Nanobody design against a lipocalin-like protein from Larkinella arboricola

A tryptophan, with its broad aromatic ring, stood out among the strands at this site on a lipocalin-like protein from Larkinella arboricola. The binder was a 123-residue nanobody. All structures and binding outcomes here were computed by a model, and none was measured.

Target, possibly one domain of the protein: MRDIDFINRQYEVSYNIDSTKGMDSARIAGLLNAKTVLNFLEGGQGTVHTQWGMVSKDSSFNWKLQEDQLVINDQSYTVEKLFKGYKLKSDAEMLIFRQQP

Starting nanobody: QVQLVESGGGLAQAGGSLRLSCAASGRTSSIEAMAWFRQPPGKEREFVAAGIRSDGSTYYADSVKGRFTISRDNAKNTVYLQMNSLKPEDTAVYYCAALARSERSPILYEDYWGQGTQVTVSS

Co-folded model of the target and the binder:
């Protein structure tokens, strides 16, 4: 896993939601349309865009690859490749990255 | 770790008014936006109004513009929906929602929802 696998790529990010327990949560997320897109940039920089209906919020993050882990703002994730994206696991959470066109 | 509790729902006549309240507790400093949604009988939940913490911007669905006003009391972590000129079509369960920065992820936001309050408008 190399820096060039991320640089200039965009990913929609979501939590891994348990469909049996989170049915109301999944419906609520769909209604809110809360979508977060990460854009990985050179120099260990990145941008975050979150859209929640008509509300938008922009922010930034730092990232690096360290051994077999992706580190985002000092949080380390193990990375599993998917067909068009990645699954990221930390001690606290599991994220799904879906590659954007 | 944000809890939202709606109140102020009830029965109103067409042309009347109601004021909904949504009190937030927990990690309220992480809240970036608060909103009202509603679910009419037999229909999908739809957006009503939203307020942005950082600049005070507000947004309204076209069906409620000019009739409904969202406001907030930051000292009490409470958002209000003033509903004037009520119509039978406004009958719905009204939900308060909040968009907050995640405690688990510095880059993600999480949404929180109240249990809803019933508003019934009779003709």
């Amino acid at each position: 896993m190399r820096d060039i696998d991320f640089i200039n790529r965009q990913y929609e990010v979501s939590y891994n939601i348990d469909s049996t327990k989170g049915m109301d949560s999944a419906r609520i997320a769909g209604l809110l349309n809360a979508k977060t897109v990460l854009n990985f940039l050179e120099g260990g920089q990145g941008t975050v865009h979150t859209q929640w209906g008509m509300v938008s919020k922009d922010s930034s993050f730092n990232w690096k690859l360290q051994e077999d882990q992706l580190v985002i703002n000092d949080q380390s994730y193990t990375v599993e490749k998917l067909f068009k994206g990645y699954k990221l696991k930390s001690d606290a959470e599991m994220l799904i990255f879906r590659q954007q066109p | 770790q944000v809890q939202l509790v709606e109140s102020g729902g009830g029965l109103a006549q067409a042309g009347g008014s109601l004021r909904l309240s949504c009190a937030a507790s927990g990690r309220t400093s992480s809240i970036e936006a608060m909103a009202w949604f509603r679910q009419p009988p037999g229909k999908e939940r739809e957006f009503v109004a939203a307020g942005i913490r950082s600049d005070g911007s507000t947004y309204y669905a076209d069906s409620v513009k000019g009739r409904f006003t969202i406001s907030r009391d930051n000292a009490k972590n409470t958002v209000y929906l003033q509903m004037n000129s009520l119509k039978p079509e406004d009958t719905a369960v009204y939900y308060c929602a909040a968009l907050a920065r995640s405690e688990r992820s510095p880059i993600l936001y999480e949404d929180y929802w109240g249990q809803g309050t019933q508003v019934t408008v009779s003709s």

Numbering runs sequentially along each chain, not by an antibody scheme. At the start, all three nanobody loops (CDR1, CDR2 and CDR3) touched the target, and the binder's Ala33, Ala35, Ala97 and Leu99 surrounded that tryptophan, Trp52. Each trial changed the binder and was compared with the reference, the best design up to then.

In trial 1, p.Ala50Ile in CDR2 made binding less likely, by the model. The alanine had only grazed the target's Val55, and the variant could not be placed with confidence. There may have been too little room for a branched side chain.

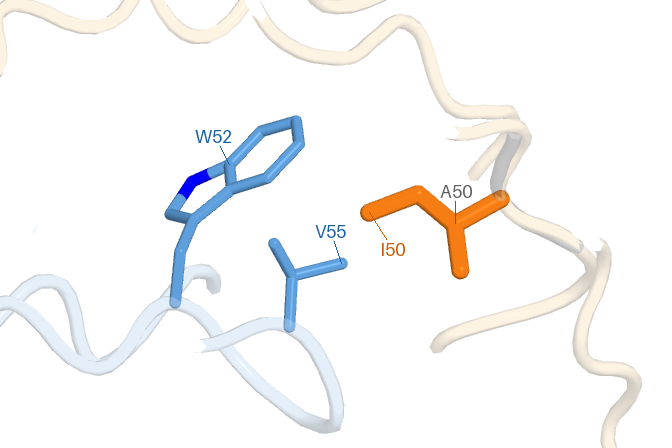
The p.Ala50Ile variant laid onto the earlier design's pose near target Trp52 and Val55, with the old side chain gray, the new one orange and target residues blue. Here and below, any dashes link polar atoms that lie close in one sampled model; the text goes by what most predictions agree on, which may be fewer bonds.

Trial 2, p.Asp111Glu in CDR3, was more likely to bind in the model and became the reference. Aspartate had scarcely reached the target's Trp52. Glutamate lay against Gly30, Asn33, Ala34 and Trp52 of the target, hydrogen bonding to the tryptophan and the Ala34 backbone. One extra carbon apparently brought the same charge within reach of these donors, although binder Glu110 lost its hydrogen bond to target Tyr15.

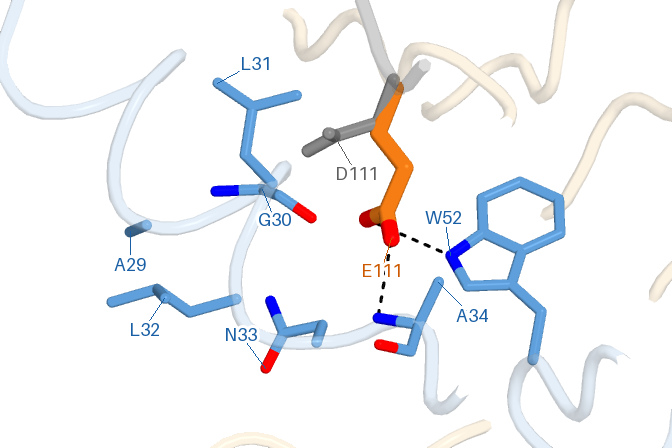
The p.Asp111Glu change with target residues Ala29 to Ala34 and Trp52.

Trial 3 combined p.Ala35Ser/p.Ser54Asp, which raised the predicted likelihood of binding, and both were kept. In CDR1, Ser35 rested on the target's Trp52 as alanine had. In CDR2, Asp54 turned a marginal contact with the target's Lys57 into a salt bridge. Pairing opposite charges was a plausible source of the gain, but neither change was tested alone.

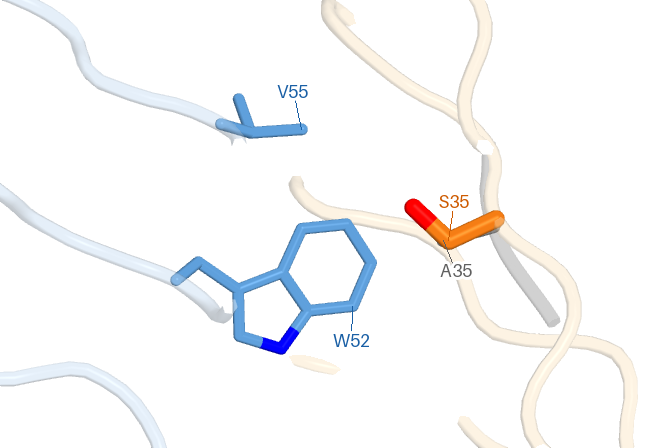
The p.Ala35Ser change beside target Trp52 and Val55.

With p.Arg104Met in CDR3, trial 4 was about as likely to bind as the reference, by the model, and was not adopted. Arginine had leaned on the target's Tyr15, whereas methionine met its Ala92. Neither the positive charge nor that particular contact seemed essential.

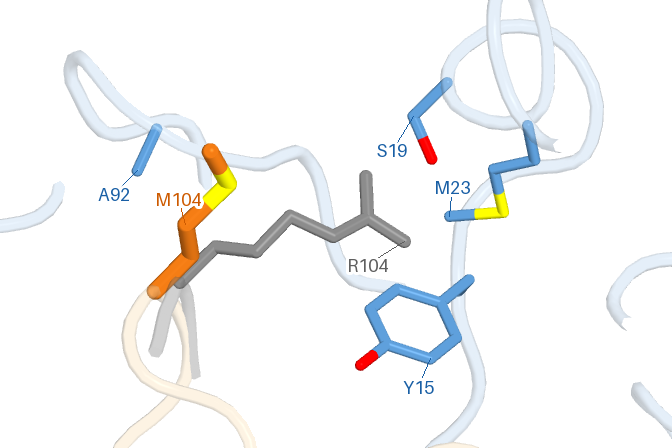
The p.Arg104Met change with target Tyr15, Ser19, Met23 and Ala92.

For trial 5, p.Arg104Trp/p.Ser105Tyr, the model judged binding far less likely. Both original CDR3 residues had touched the target's Tyr15, and Ser105 had also hydrogen bonded to its Glu93. The variant had no reliable pose. Adjacent large rings may have crowded the loop, though this trial could not separate their effects.

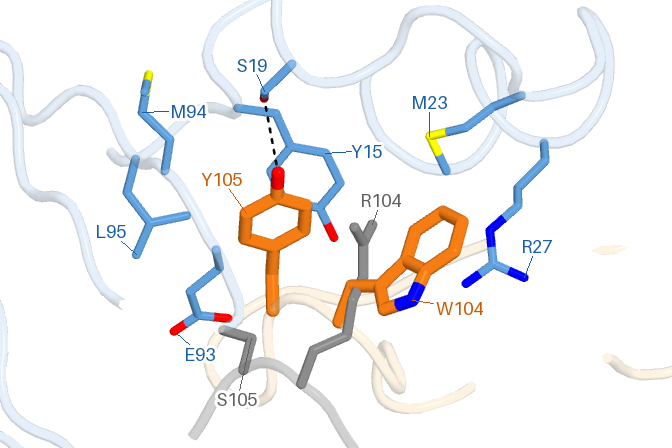
The p.Arg104Trp/p.Ser105Tyr changes near target Tyr15, Arg27, Glu93 and Leu95.

Trial 6 made p.Leu108His/p.Glu110Val in CDR3 and came out less likely to bind, by the model. Leucine had nestled among the target's Val13, Ser14, Tyr15 and Thr36, of which histidine kept only Tyr15. Val110 still touched the target's Leu31 but could not form glutamate's salt bridge with Arg27. Either loss could have mattered.

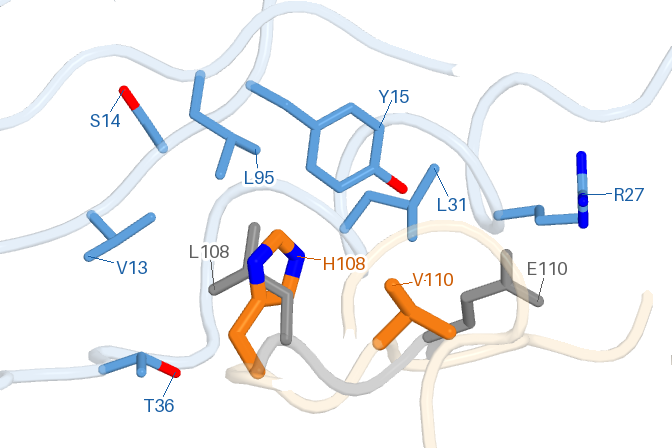
The p.Leu108His/p.Glu110Val changes with target Val13, Tyr15, Arg27, Leu31 and Thr36.

In trial 7, p.Leu108Lys left the design far less likely to bind in the model. Lysine also retained only the target's Tyr15, and the salt bridge from binder Glu110 to target Arg27 disappeared. A flexible, charged chain was probably a poor substitute for compact hydrocarbon in this partly nonpolar spot.

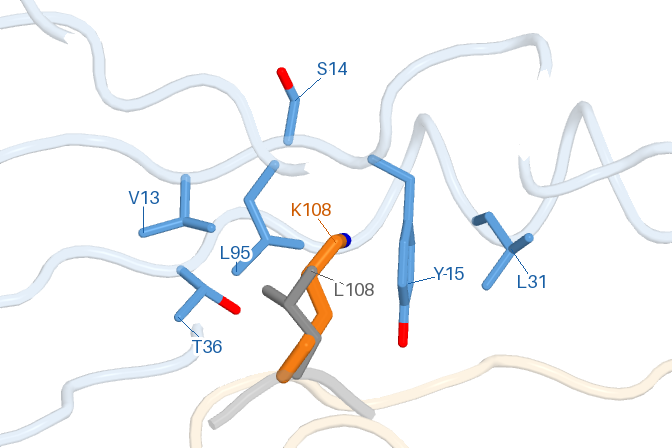
The p.Leu108Lys change among target Val13, Ser14, Tyr15, Leu31, Thr36 and Leu95.

Predicted binding became much less likely with p.Leu99Gly, the CDR3 change in trial 8. Leucine had pressed against the target's Trp52, and with glycine the model found no convincing placement. Removing the side chain presumably uncovered part of the ring and may also have loosened the loop.

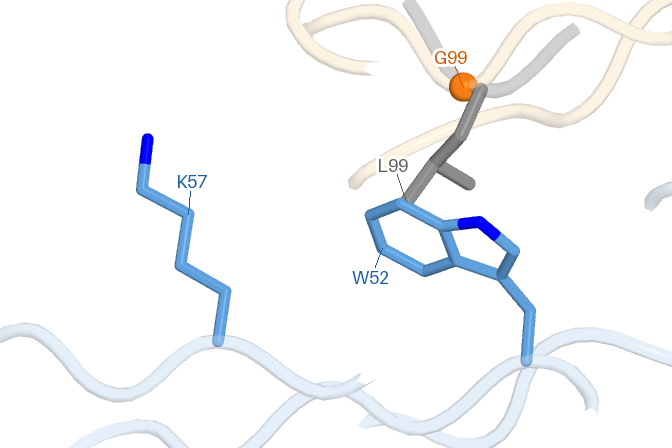
The p.Leu99Gly change beside target Trp52 and Lys57.

Trial 9, p.Pro106Leu/p.Glu110Tyr in CDR3, was far less likely to bind, according to the model. Proline had sat against the target's Gln75, and glutamate had paired with its Arg27 and touched Leu31. The variant's pose was too uncertain to interpret. Losing proline's backbone restraint, losing the charge or adding bulk could each have contributed.

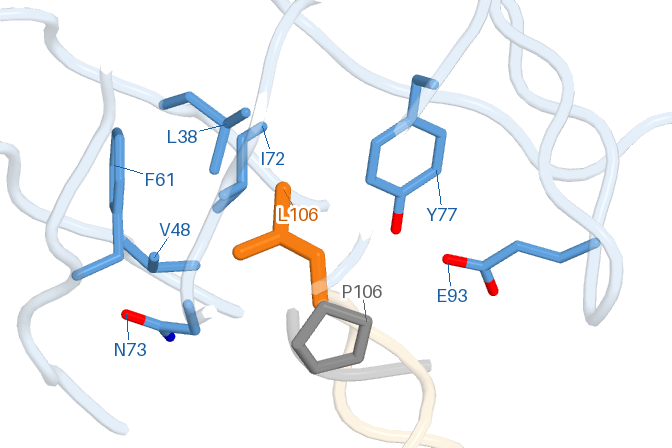
The p.Pro106Leu change near target Leu38, Phe61, Ile72, Asn73 and Tyr77.

Trial 10 introduced p.Glu32Tyr in CDR1, leaving the modelled likelihood of binding essentially unchanged, so the reference stayed. Glutamate had formed a salt bridge with the target's Lys57. Tyrosine instead lay along Val55 and Lys57 and hydrogen bonded to the Ser56 backbone, which may have made up for the lost charge pair.

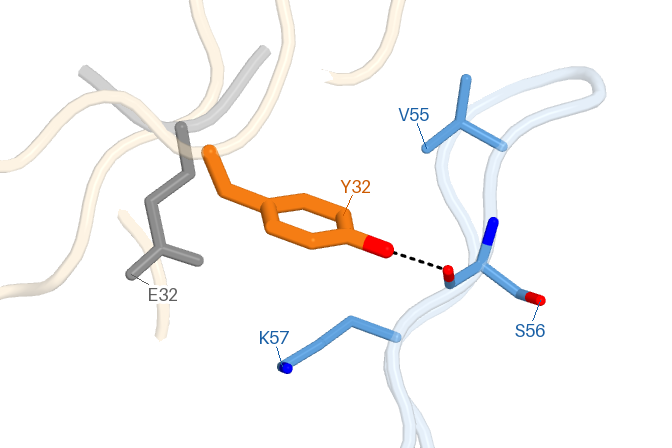
The p.Glu32Tyr change with target Val55, Ser56 and Lys57.

The model rated trial 11, p.Arg104Asn/p.Glu111Trp, far less likely to bind. Asn104 exchanged the target's Tyr15 for Ala92, as methionine had done harmlessly. Trp111 still touched the target's Gly30, Ala34 and Trp52 but lacked glutamate's hydrogen bonds. That loss was the more obvious suspect, though asparagine could have shared the responsibility.

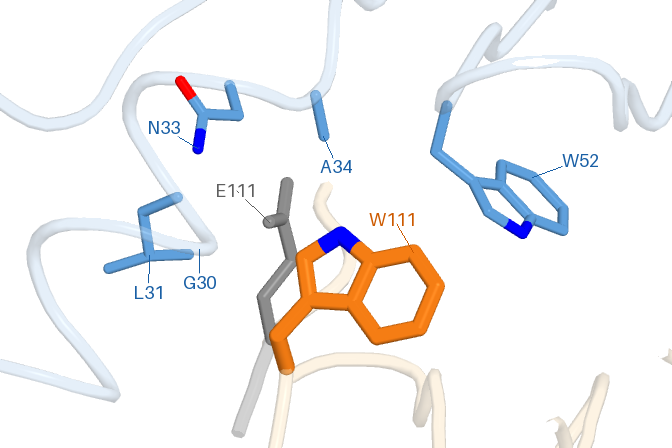
The p.Glu111Trp change with target Gly30, Leu31, Asn33, Ala34 and Trp52.

Trial 12 tested p.Arg104Trp alone, which was neither more nor less likely to bind in the model and was set aside. The ring contacted the target's Arg27 and Ala92 in place of Tyr15. Since bulk was tolerated here, the decline in trial 5 probably came from binder Tyr105 or from the two rings together.

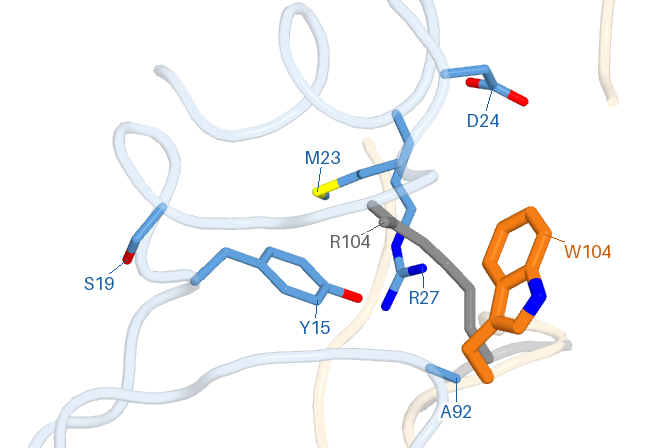
The p.Arg104Trp change near target Tyr15, Met23, Asp24, Arg27 and Ala92.

In trial 13, p.Ser105Phe lowered the predicted likelihood of binding. Phenylalanine reached the target's Tyr77, Glu93 and Leu95, but gave up serine's contact with Tyr15 and its hydrogen bond to Glu93. Together with trial 5, this suggested that a small hydrogen bond donor suited the space beside that acidic residue better than a ring.

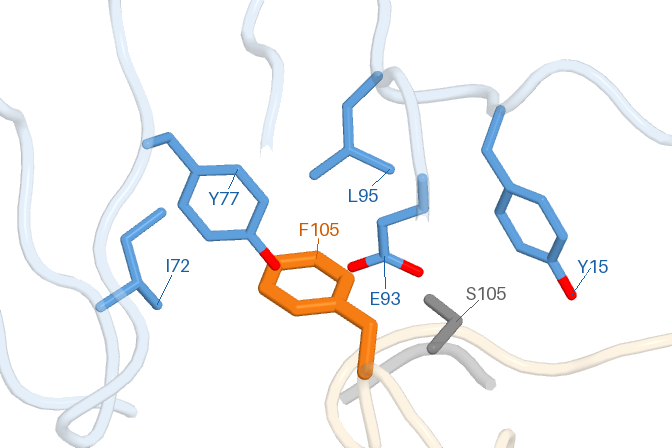
The p.Ser105Phe change with target Tyr15, Ile72, Tyr77, Glu93 and Leu95.

Trial 14, p.Ile52Thr in CDR2, was more likely to bind, by the model, and took over as the reference. The smaller, more polar threonine touched the target's Val55 just as isoleucine had. Binder Tyr59 now also reached Val55, and binder Leu108 reached target Leu95. The nanobody may have settled more closely, but the contacts at the changed position did not explain the gain.

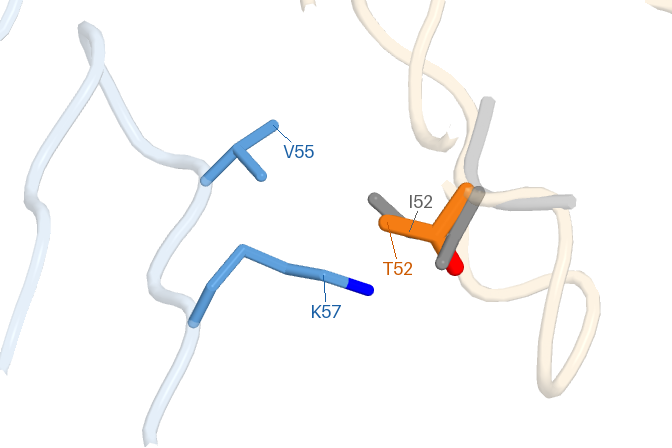
The p.Ile52Thr change beside target Val55 and Lys57.

With p.Glu32Leu/p.Ala98Gln in trial 15, the model considered binding less likely. Leu32 lost the salt bridge and hardly touched the target's Lys57, offering none of the replacement contacts seen with tyrosine. In CDR3, Gln98 stayed as marginal to the target's Trp52 as alanine had been. The lost bridge could account for the result, but an effect of glutamine on the loop was not excluded.

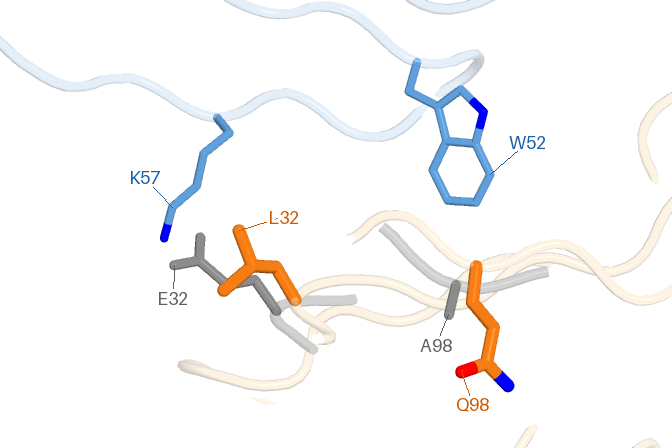
The p.Glu32Leu/p.Ala98Gln changes near target Trp52 and Lys57.

Trial 16, p.Leu108Gln, was much less likely to bind in the model. Glutamine kept the target's Val13 and Tyr15 and formed hydrogen bonds to Thr36 and the Val13 backbone, but lost leucine's contacts with Ser14 and Leu95. As with histidine and lysine, a more polar side chain seemed unable to replace nonpolar packing here, even when it found bonding partners.

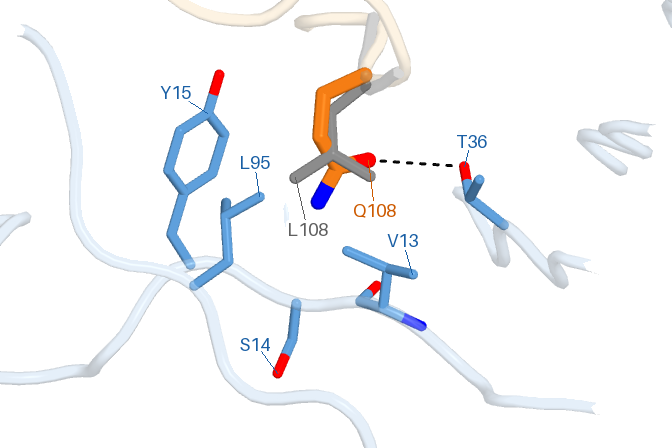
The p.Leu108Gln change among target Val13, Ser14, Tyr15, Thr36 and Leu95.

Trial 17 paired p.Ala97Ser/p.Leu99Arg in CDR3, making the design far more likely to bind, by the model, and it became the reference. Arg99 lay on the target's Trp52 as leucine had, while Ser97 had no consistent target contact. The pose shifted, and binder Ala33, Ser35 and Phe37 also left the tryptophan. Binder Pro106, Leu108 and Tyr109 gained contacts with target Tyr77, Leu31 and Trp52, respectively. Arginine's flat, charged tip can interact favorably with an aromatic ring, but the gain belonged to the pair of changes and may have reflected the whole new arrangement.

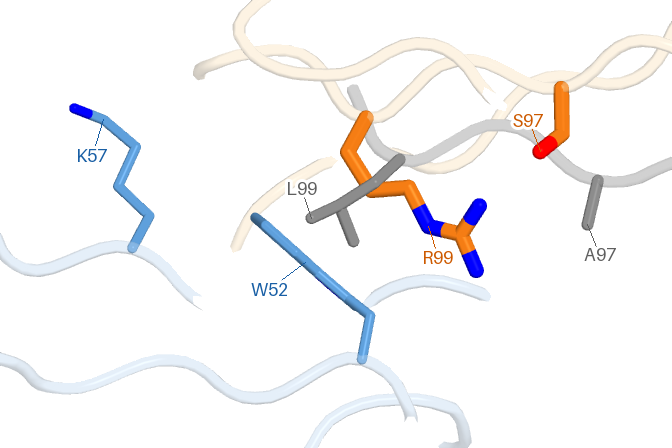
The p.Ala97Ser/p.Leu99Arg changes near target Trp52 and Lys57.

In trial 18, p.Arg99Leu/p.Arg104Asn made binding far less likely in the model. Leu99 still touched the target's Trp52. Asn104 kept the target's Ala92, hydrogen bonded through its backbone to Gln75, and removed an arginine that had sat close to the like-charged Arg27. The pose moved again, returning binder Ala33, Ser35 and Ser97 to the tryptophan and undoing the recent gains of Pro106 and Leu108. This hinted that Arg99 supported the preferred pose, although Asn104 appeared only in designs that declined sharply and was never tested alone.

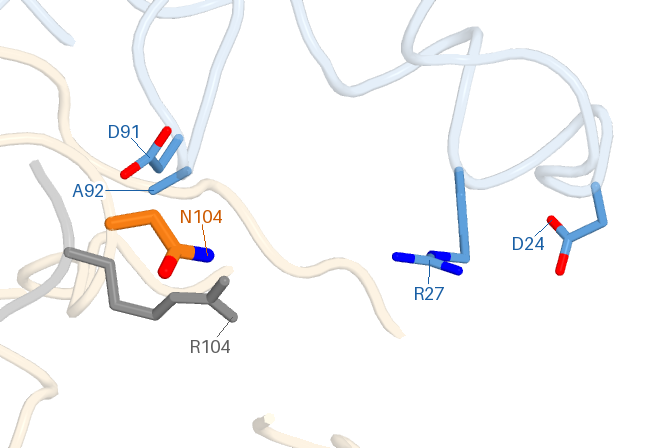
The p.Arg104Asn change with target Asp24, Arg27, Asp91 and Ala92.

The best design overall was that of trial 17, carrying p.Ala35Ser/p.Ile52Thr/p.Ser54Asp/p.Ala97Ser/p.Leu99Arg/p.Asp111Glu. By the model, it was far more likely to bind than the starting nanobody, and its interface was predicted with confidence.

Final nanobody: QVQLVESGGGLAQAGGSLRLSCAASGRTSSIEAMSWFRQPPGKEREFVAAGTRDDGSTYYADSVKGRFTISRDNAKNTVYLQMNSLKPEDTAVYYCSARARSERSPILYEEYWGQGTQVTVSS

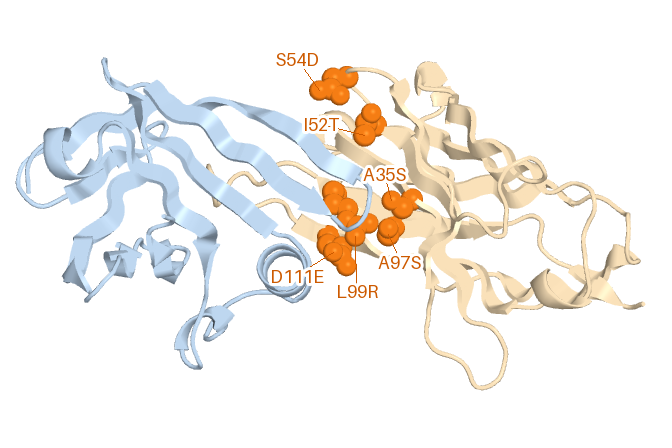
The whole final complex, with the target pale blue, the binder pale orange and side chains that differ from the start as orange spheres.

The predictions favored an interface carried mainly by CDR3. The target's Trp52 was best covered by binder Arg99, introduced with Ser97, alongside Tyr109. Binder Pro106, Ile107 and Leu108 supplied nonpolar packing, respectively against the target's Ile72, Gln75 and Tyr77, its Leu38 and Phe97, and its Leu31 and Leu95. Binder position 105 favored a small serine bonded to target Glu93. Position 111 favored glutamate, which in the final pose hydrogen bonded to target Asn33 and, backbone to backbone, to Ala26.

Outside CDR3, the preferred design placed binder Glu32 and Asp54 against the target's Lys57 and threonine at binder position 52, while its unchanged Phe47 and Tyr59 covered target Met54 and Val55. In the earlier pose, the binder tolerated tyrosine at 32 and methionine or tryptophan at 104. The predictions argued against polar or charged replacements for binder Leu108, glycine at 99, aromatic rings at 105 and isoleucine at 50. Replacing Pro106 or Glu110, or putting tryptophan at 111, was also disfavored, though only ever in combination with another change.